Substitutions in a minibinder against a LAMTOR2 homolog

The target is an arthropod homolog of Ragulator complex protein LAMTOR2: MLKPRALVDILNQANTGGVRSSLLLNQDGVLLAFSGAVNREFKDARVKSAIASTVWNAYERTGRAAFNESGLNTLLIENDEGVCVVTKVSSLLLCLFADEGVGFGILKAKAEIIAKYLEEPLQKVSAC

The starting binder has 64 residues: MIEIDLRSSPPQRKFLSKILEEAKQKLLKNIADEDDDDIEEELEIFEKKRKIGLRKVRIVLEFN

Predicted starting complex, target first:
Amino acid sequence: MLKPRALVDILNQANTGGVRSSLLLNQDGVLLAFSGAVNREFKDARVKSAIASTVWNAYERTGRAAFNESGLNTLLIENDEGVCVVTKVSSLLLCLFADEGVGFGILKAKAEIIAKYLEEPLQKVSAC
Amino acid sequence: MIEIDLRSSPPQRKFLSKILEEAKQKLLKNIADEDDDDIEEELEIFEKKRKIGLRKVRIVLEFN
């Protein structure tokens, strides 16, 4: 089993260029790792996890039903709070939250890089 | 790639609003074991995010 500290170290690599927080969660919205240390950041991350997973699941179902698509790979959300990317890595979801003004392309590219870093550690603890 | 601009689509805003209510229920389930003060704090955080999350929302979906 990959230790939580190793996952957090990888997530922390994403926290540059306007990215404020990085989360790794399962599809039930359970927060597995995040780039934060204080109790208030944890509560905020847990709320974000419930939202992100629910939005992901809803649009994945809608994409299959309404758009005849095979599966959701990336979800990007922009609002007054900032920009969020959600992407799938193994059986988990990786979320990056960034300040307003961070471009979708840059945020998506960073998420893809971090997801790639996560693939090998996650593969070592599970059968692929 | 599918782009959804919720400022220009009342049905999509209503759909997102329903998704956020579902997310509230998921959060409550996930934190059910915490004491009342911690639950109230996380709910306050959620409600603040829900209020912001329904303004200037643009969603981009990329499928395989």
């Amino acid at each position: 089993m990959l230790k939580p500290r190793a996952l957090v170290d990888i997530l922390n690599q994403a926290n540059t260029g306007g990215v404020r927080s990085s989360l790794l969660l399962n599809q039930d919205g359970v927060l597995l790792a995040f780039s934060g240390a204080v109790n208030r950041e944890f509560k905020d991350a847990r709320v974000k996890s419930a939202i992100a997973s629910t939005v992901w699941n809803a649009y994945e179902r809608t994409g299959r039903a309404a758009f005849n698509e095979s599966g959701l790979n990336t979800l990007l959300i922009e609002n007054d709070e900032g920009v969020c990317v959600v992407t799938k890595v193994s059986s988990l979801l990786l979320c990056l939250f960034a300040d307003e003004g961070v471009g979708f392309g840059i945020l998506k590219a960073k998420a893809e890089i971090i997801a790639k870093y996560l693939e090998e550690p996650l593969q070592k603890v599970s059968a692929c | 790639m599918i782009e959804i601009d919720l400022r220009s689509s009342p049905p999509q805003r209503k759909f997102l609003s329903k998704i956020l209510e579902e997310a509230k229920q998921k959060l409550l389930k996930n934190i059910a074991d915490e004491d009342d003060d911690d639950i109230e704090e996380e709910l306050e955080i959620f409600e603040k995010k829900r209020k912001i999350g329904l303004r200037k929302v643009r969603i981009v979906l990329e499928f395989n």

The target site includes a largely nonpolar helical face from Val47 to Tyr59, a charged patch at Arg40, Lys43, Asp44 and Arg46, and a strand edge from Asn73 to Glu78. Two binder helices cover the face and patch, while a binder strand pairs with the edge. All structures and changes in binding here are computed, with nothing measured at the bench. Each step alters the best binder so far, called the reference, and scoring above it means better predicted binding.

Step 1 is p.Lys26Asn/p.Lys49Glu. Binder Lys26 touches target Asp28 and Ser53, while Lys49 forms salt bridges with target Asp44 and Glu81. The variant scores level with the reference, which stays. Asn26 hydrogen-bonds to target Thr54, and Glu49 pairs with target Lys48 but sits near both acids. These mixed charges may accommodate either sign.

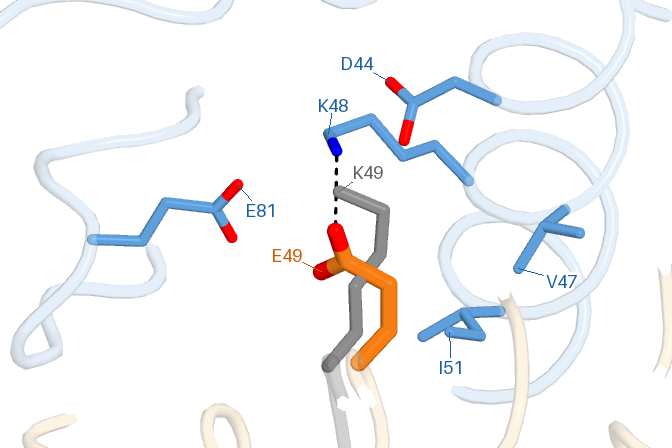
Binder p.Lys49Glu near target Asp44, Lys48 and Glu81, with the old side chain gray, the new one orange and target residues blue. Throughout, dashed lines are the polar contacts of just the one model drawn; the description keeps to bonds found in a majority of the models.

Step 2, p.Ile4Leu/p.Phe63Arg/p.Asn64Ser, alters residues touching target Tyr59, the surface around Phe67, and Gly71, respectively. The score hardly moves. Leu4 keeps its contact, Ser64 loses a backbone hydrogen bond, and Arg63 pairs with target Glu69, perhaps offsetting the lost aromatic packing.

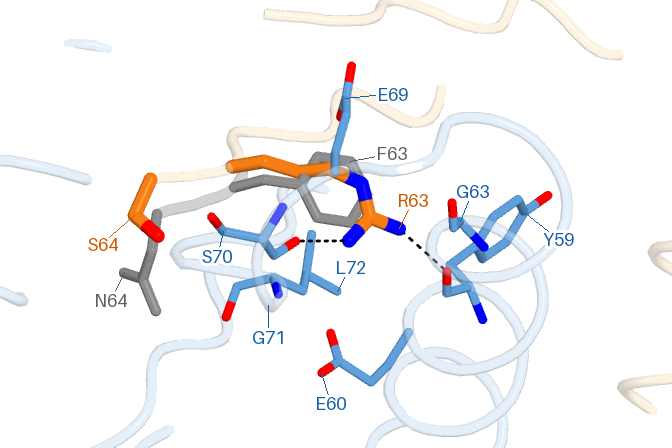
Binder p.Phe63Arg/p.Asn64Ser near target Glu69, Gly71 and Leu72.

Step 3, p.Glu42Met/p.Glu62Ile, replaces glutamates paired with target Arg46 and Lys108. It scores above the reference and is carried forward. Met42 lies against target Lys43, Arg46 and Val47, and Ile62 against target Thr74 and Lys108. Covering the hydrocarbon stems of basic residues may be worth more than exposed salt bridges, though either substitution could be responsible.

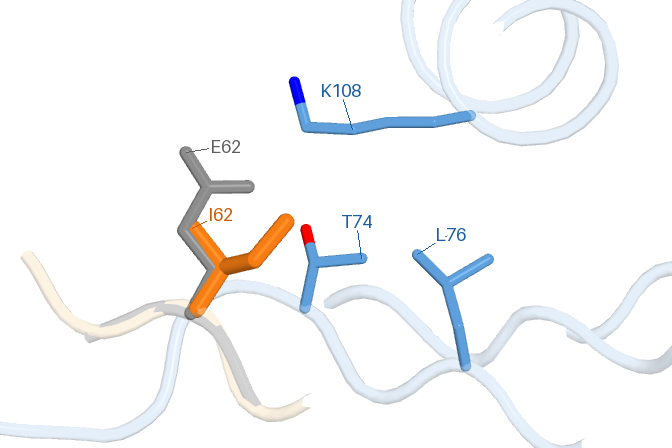
Binder p.Glu62Ile near target Thr74 and Lys108.

In step 4, p.Ile4Tyr/p.Leu61Lys, both original residues touch target Tyr59, and Leu61 also meets target Leu72. The result falls below the reference. Tyr4 keeps its contact, but Lys61 abandons both partners for target Glu69, probably a poor exchange for hydrophobic packing.

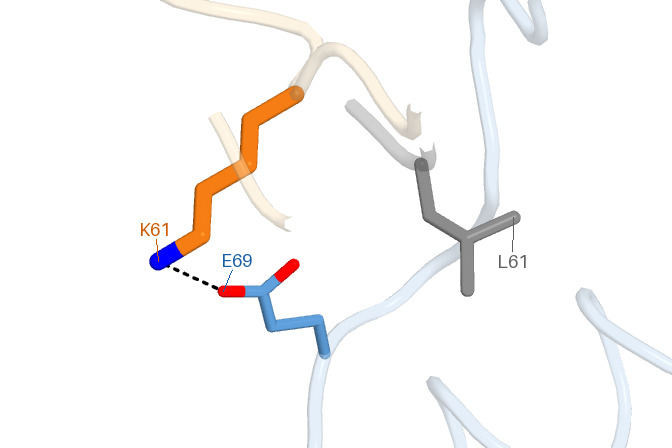
Binder p.Leu61Lys near target Glu69, with the old binder overlaid on the new pose.

Step 5 is p.Ala23Met/p.Met42Asp. Ala23, on the binder's first helix, faces target Ile51 and Thr54, while Met42 covers the charged patch. The pair scores far below the reference. Met23 reaches target Ala50, Asp42 pairs with target Arg46, and binder Ile19 loses target Val55 and Tyr59. Added bulk may displace the helix, although losing Met42 could also matter.

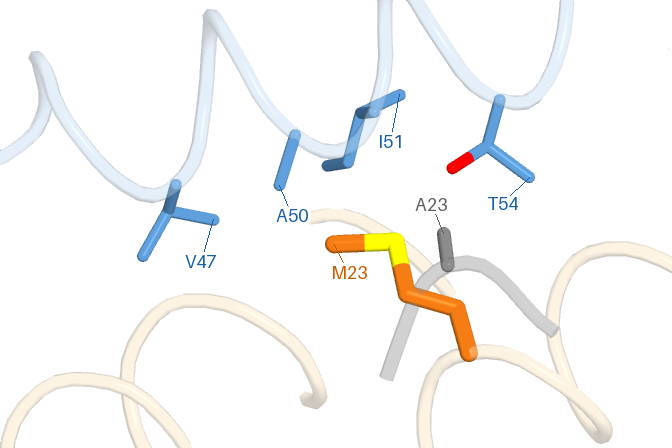
Binder p.Ala23Met near target Ala50, Ile51 and Thr54.

Step 6, p.Ala23Val/p.Lys49Arg, changes the same alanine and the lysine paired with target Asp44. It scores below the reference. Val23 adds target Ala50, and Arg49 adds a bridge to target Glu81 while leaving Val47. Even valine may crowd this face, and its branching suits helices poorly.

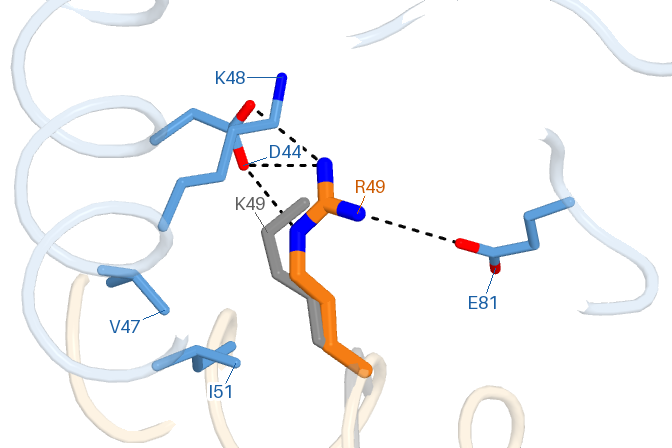
Binder p.Lys49Arg near target Asp44, Lys48 and Glu81.

Step 7, p.Ile19Thr/p.Ala23Phe, changes that alanine together with an isoleucine nestled against target Thr54, Val55, Ala58 and Tyr59. The score lands far below the reference. Thr19 only grazes the target, Phe23 meets target Ala50 and Thr54, and binder Leu27 loses its packing. The helix probably no longer seats properly.

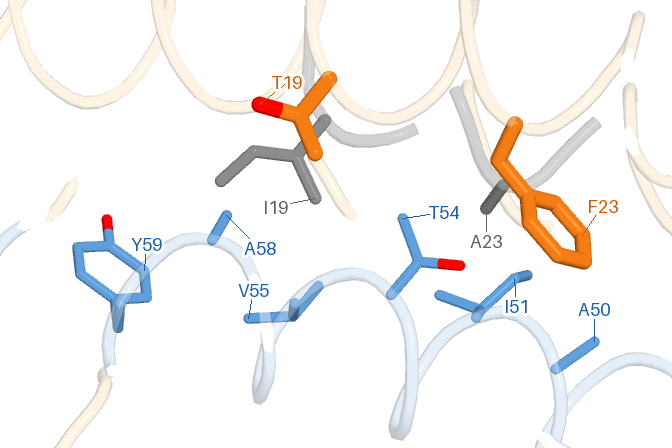
Binder p.Ile19Thr/p.Ala23Phe near target Ala50, Thr54 and Tyr59.

Step 8 is p.Asn30Lys/p.Ile52Lys/p.Lys56His. Asn30 hydrogen-bonds to the backbone of target Asp28 and Gly29, while Ile52 and Lys56 touch target Glu81 and Asp80. The variant roughly ties the reference. Lys30 keeps the Gly29 bond, and Lys52 and His56 hydrogen-bond to Asp80, so gains at one loop may balance losses at the other.

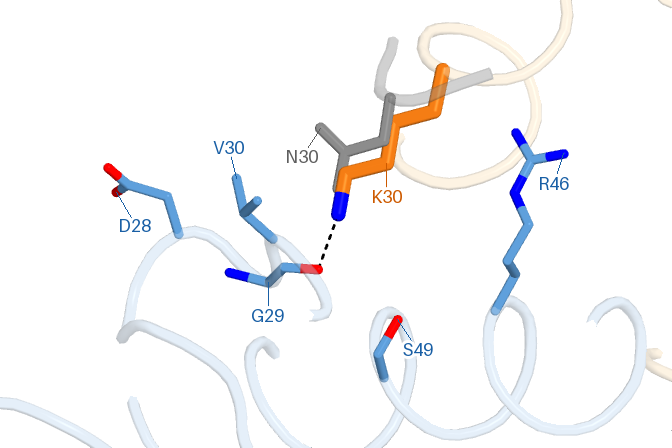
Binder p.Asn30Lys near target Asp28, Gly29 and Arg46.

Step 9, p.Val60Tyr/p.Ile62Val, alters strand residues, the first touching target Leu76 and Phe104, the second Thr74 and Lys108. The score is essentially unchanged. Tyr60 trades Phe104 for a hydrogen bond to target Glu78, and Val62 keeps its partners. Preserved backbone pairing may explain the tolerance.

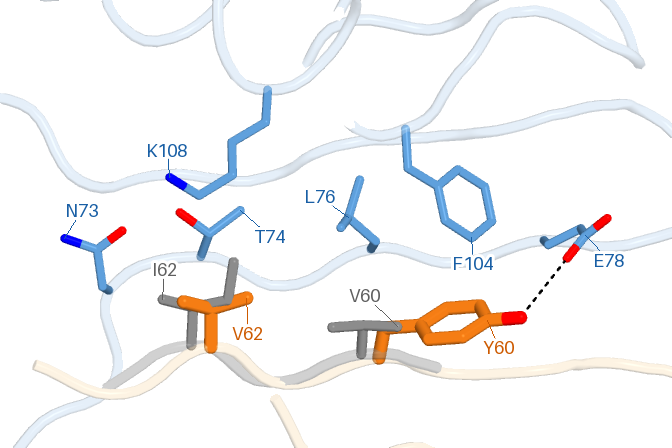
Binder p.Val60Tyr/p.Ile62Val near target Thr74, Leu76 and Glu78.

Step 10 is p.Glu34Met/p.Arg58His/p.Leu61Gln. Glu34 and Arg58 pair with target Arg46 and Glu78, and Leu61 rests on target Tyr59 and Leu72. This scores below the reference. Both salt bridges disappear, although His58 hydrogen-bonds to Glu78, and Gln61 now pairs with target Asn73 and Thr74. The strand appears to slip, possibly for want of its leucine anchor.

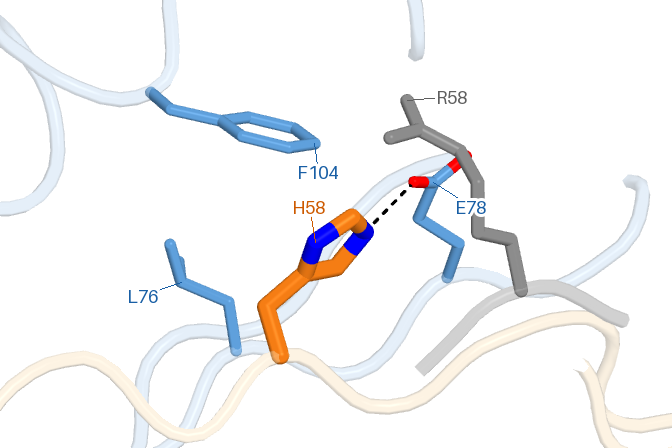
Binder p.Arg58His near target Leu76, Glu78 and Phe104, with the old binder overlaid on the new pose.

Step 11, p.Ile2Lys/p.Lys26Arg, replaces an isoleucine on target Phe67 and a lysine on target Asp28 and Ala50. Scoring above the reference, it takes its place. Lys2 forms a salt bridge with target Glu69, while Arg26 keeps its packing without the Asp28 bridge. Binder Ile4 moves onto target Phe67 and binder Leu6 onto target Tyr59, so a better-seated first strand may explain the gain.

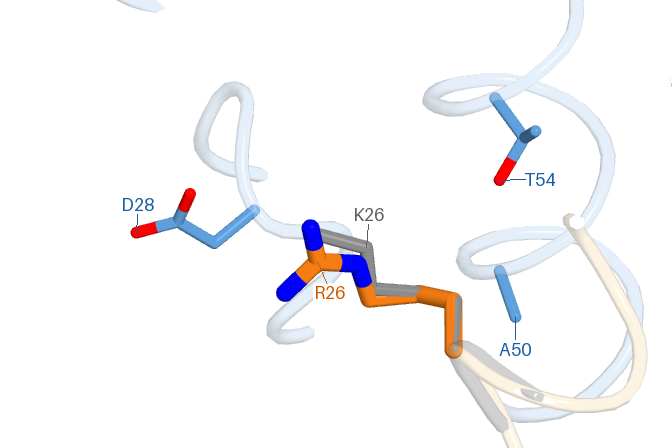
Binder p.Lys26Arg near target Asp28, Ala50 and Thr54.

Step 12 is p.Ile4Leu/p.Asp38Pro/p.Ile45Leu. Ile4 touches target Phe67, Asp38 pairs with target Lys43, and Ile45 meets target Lys43, Asp44 and Val47. The score drops far below the reference. Leu4 keeps its partner, Leu45 loses Val47, and Pro38 loses the salt bridge. Proline, which also constrains the helix backbone, is the likeliest cause, but it is not tested alone.

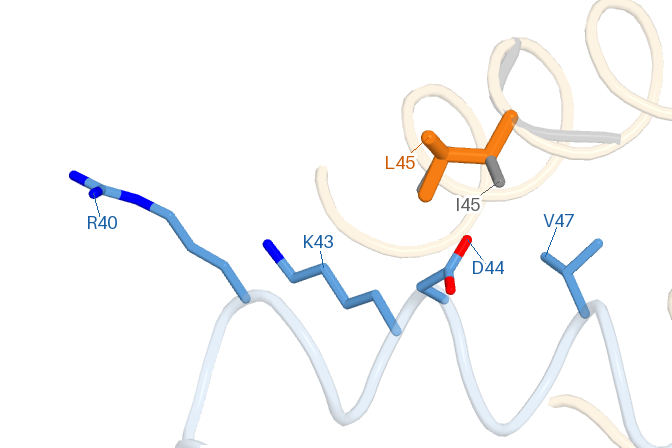
Binder p.Ile45Leu near target Lys43, Asp44 and Val47.

Step 13, p.Gln12Asn/p.Ile62Thr, changes a glutamine grazing target Tyr59 and the isoleucine on target Thr74 and Lys108. It scores about even with the reference. Asn12 hydrogen-bonds to Tyr59, and Thr62 keeps only its backbone bonds, suggesting that packing at binder position 62 is dispensable.

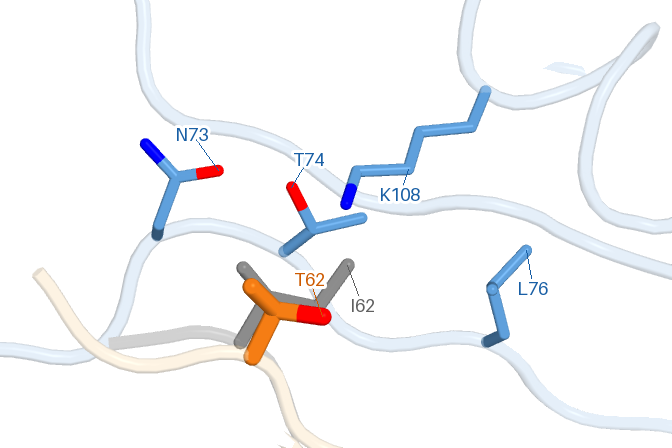
Binder p.Ile62Thr near target Thr74 and Lys108.

In step 14, p.Ala23Leu/p.Val60Ile, the alanine faces target Ile51 and Thr54, and the valine target Leu76 and Phe104. The variant comes in below the reference. Ile60 preserves its contacts, whereas Leu23 adds target Ala50 and binder Ile19 loses target Tyr59. Crowding under the helix again seems likely.

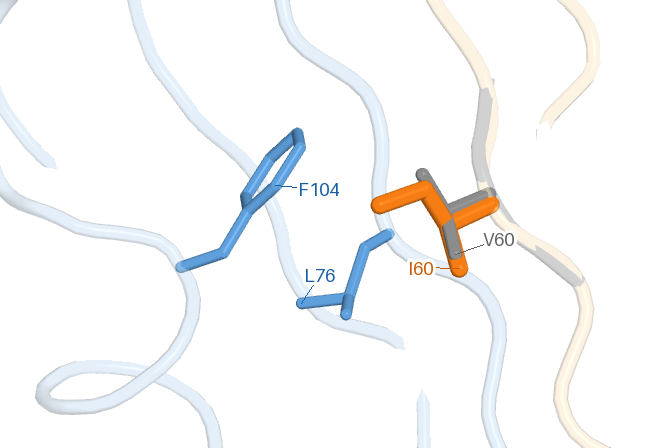
Binder p.Val60Ile near target Leu76 and Phe104.

Step 15 is p.Asn30Leu/p.Glu34Asp/p.Gly53Leu. Asn30 bonds to the target's Asp28–Gly29 loop, Glu34 pairs with target Arg46, and Gly53 skims target Asn79. The trio scores above the reference and is kept. Leu30 rests on Gly29, Asp34 retains the salt bridge, and Leu53 makes only glancing contacts. The contacts explain little, but leucine may stabilize both helices better than asparagine or glycine.

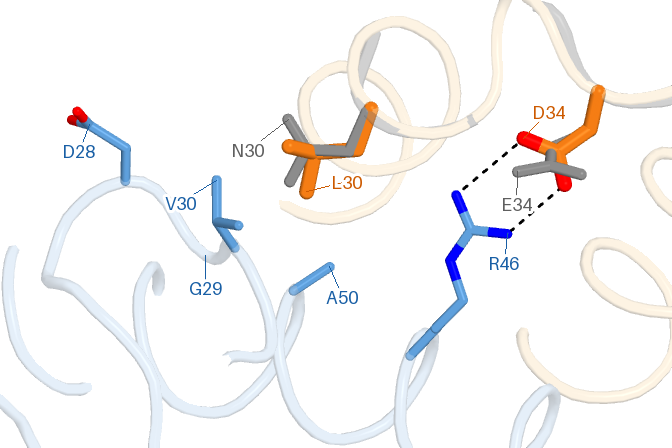
Binder p.Asn30Leu/p.Glu34Asp near target Gly29 and Arg46.

Step 16, p.Leu27Trp/p.Leu30Gln, replaces one leucine on target Val47 and Ala50 and another on target Gly29. It scores below the reference. Trp27 keeps both partners and Gln30 bonds to the backbone of target Asp28, but binder Ile19 and Ala23 lose contacts. The large ring may lever the helix away.

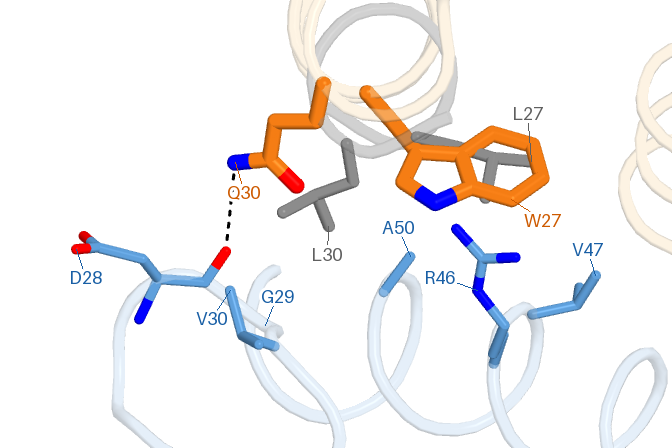
Binder p.Leu27Trp/p.Leu30Gln near target Asp28, Val47 and Ala50.

Step 17 is p.Gln12Val/p.Glu41Tyr/p.Ile45Trp. Gln12 grazes target Tyr59, Glu41 pairs with target Arg40 and Lys43, and Ile45 covers that same patch. The score holds roughly steady. Val12 has no lasting contact, while Tyr41 and Trp45 hydrogen-bond to target Asp44, perhaps compensating for lost salt bridges.

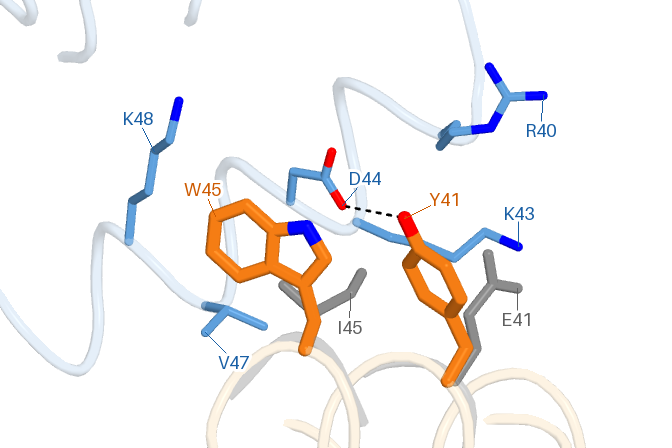
Binder p.Glu41Tyr/p.Ile45Trp near target Arg40, Lys43 and Asp44.

Step 18, p.Leu6Ile/p.Ile45Glu/p.Lys51Glu, changes a leucine on target Tyr59, the isoleucine on the charged patch and a lysine without a steady partner. It scores on a par with the reference. Ile6 keeps its contact, Glu51 stays free, and Glu45 loses its packing and lies near the like charge of target Asp44. The contacts do not explain this tolerance.

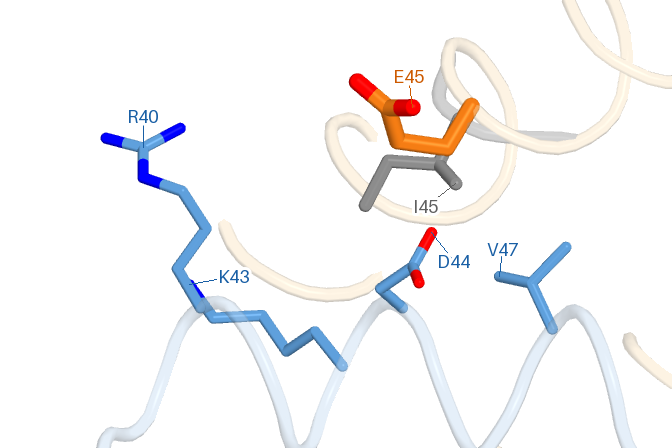
Binder p.Ile45Glu near target Lys43, Asp44 and Val47.

In step 19, p.Leu6Ile/p.Lys29Arg/p.Ile39Arg, only the leucine has a steady target partner, Tyr59. The score is about the same, and the reference stands. Ile6 preserves that contact and neither arginine engages the target, which probably accounts for the result.

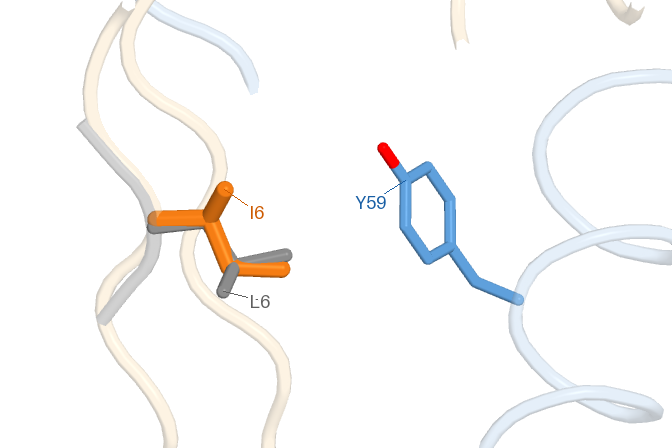
Binder p.Leu6Ile near target Tyr59.

The best design comes from step 15 and carries p.Ile2Lys/p.Lys26Arg/p.Asn30Leu/p.Glu34Asp/p.Glu42Met/p.Gly53Leu/p.Glu62Ile. It scores far above the start, and its interface is predicted with confidence.

Its sequence is: MKEIDLRSSPPQRKFLSKILEEAKQRLLKLIADDDDDDIEEMLEIFEKKRKILLRKVRIVLIFN

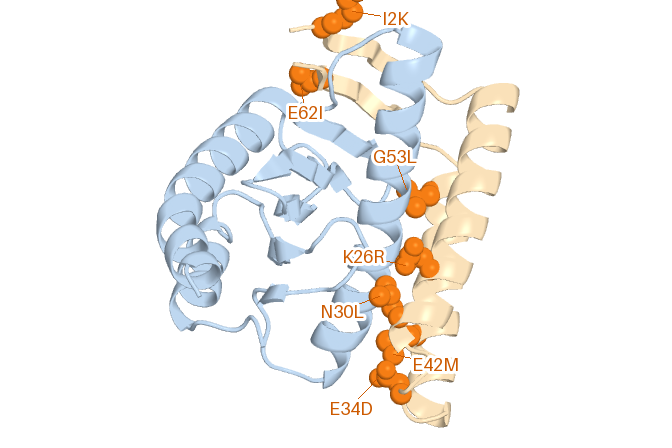
The final complex, with the target pale blue, the binder pale orange and side chains that differ from the start as orange spheres.

The predictions favor a close hydrophobic fit of binder Ile19, Ala23 and Leu27 against the target's helical face. Every variant enlarging Ala23 scores lower, although each carries a second substitution. They also favor backbone pairing along the target's strand edge, with binder Leu61 against target Tyr59 and Leu72. Around this core, the preferred binder places Lys2 by target Glu69, Met42 across target Lys43, Arg46 and Val47, acids at 34 and 38 toward target Arg46 and Lys43, and leucines at helical positions 30 and 53.

Binder positions 41, 45, 60 and 62 appear to accept varied side chains. The changes to avoid, as far as combined substitutions can show, are added bulk at 23 or 27, polar residues at 19 or 61, and proline at 38.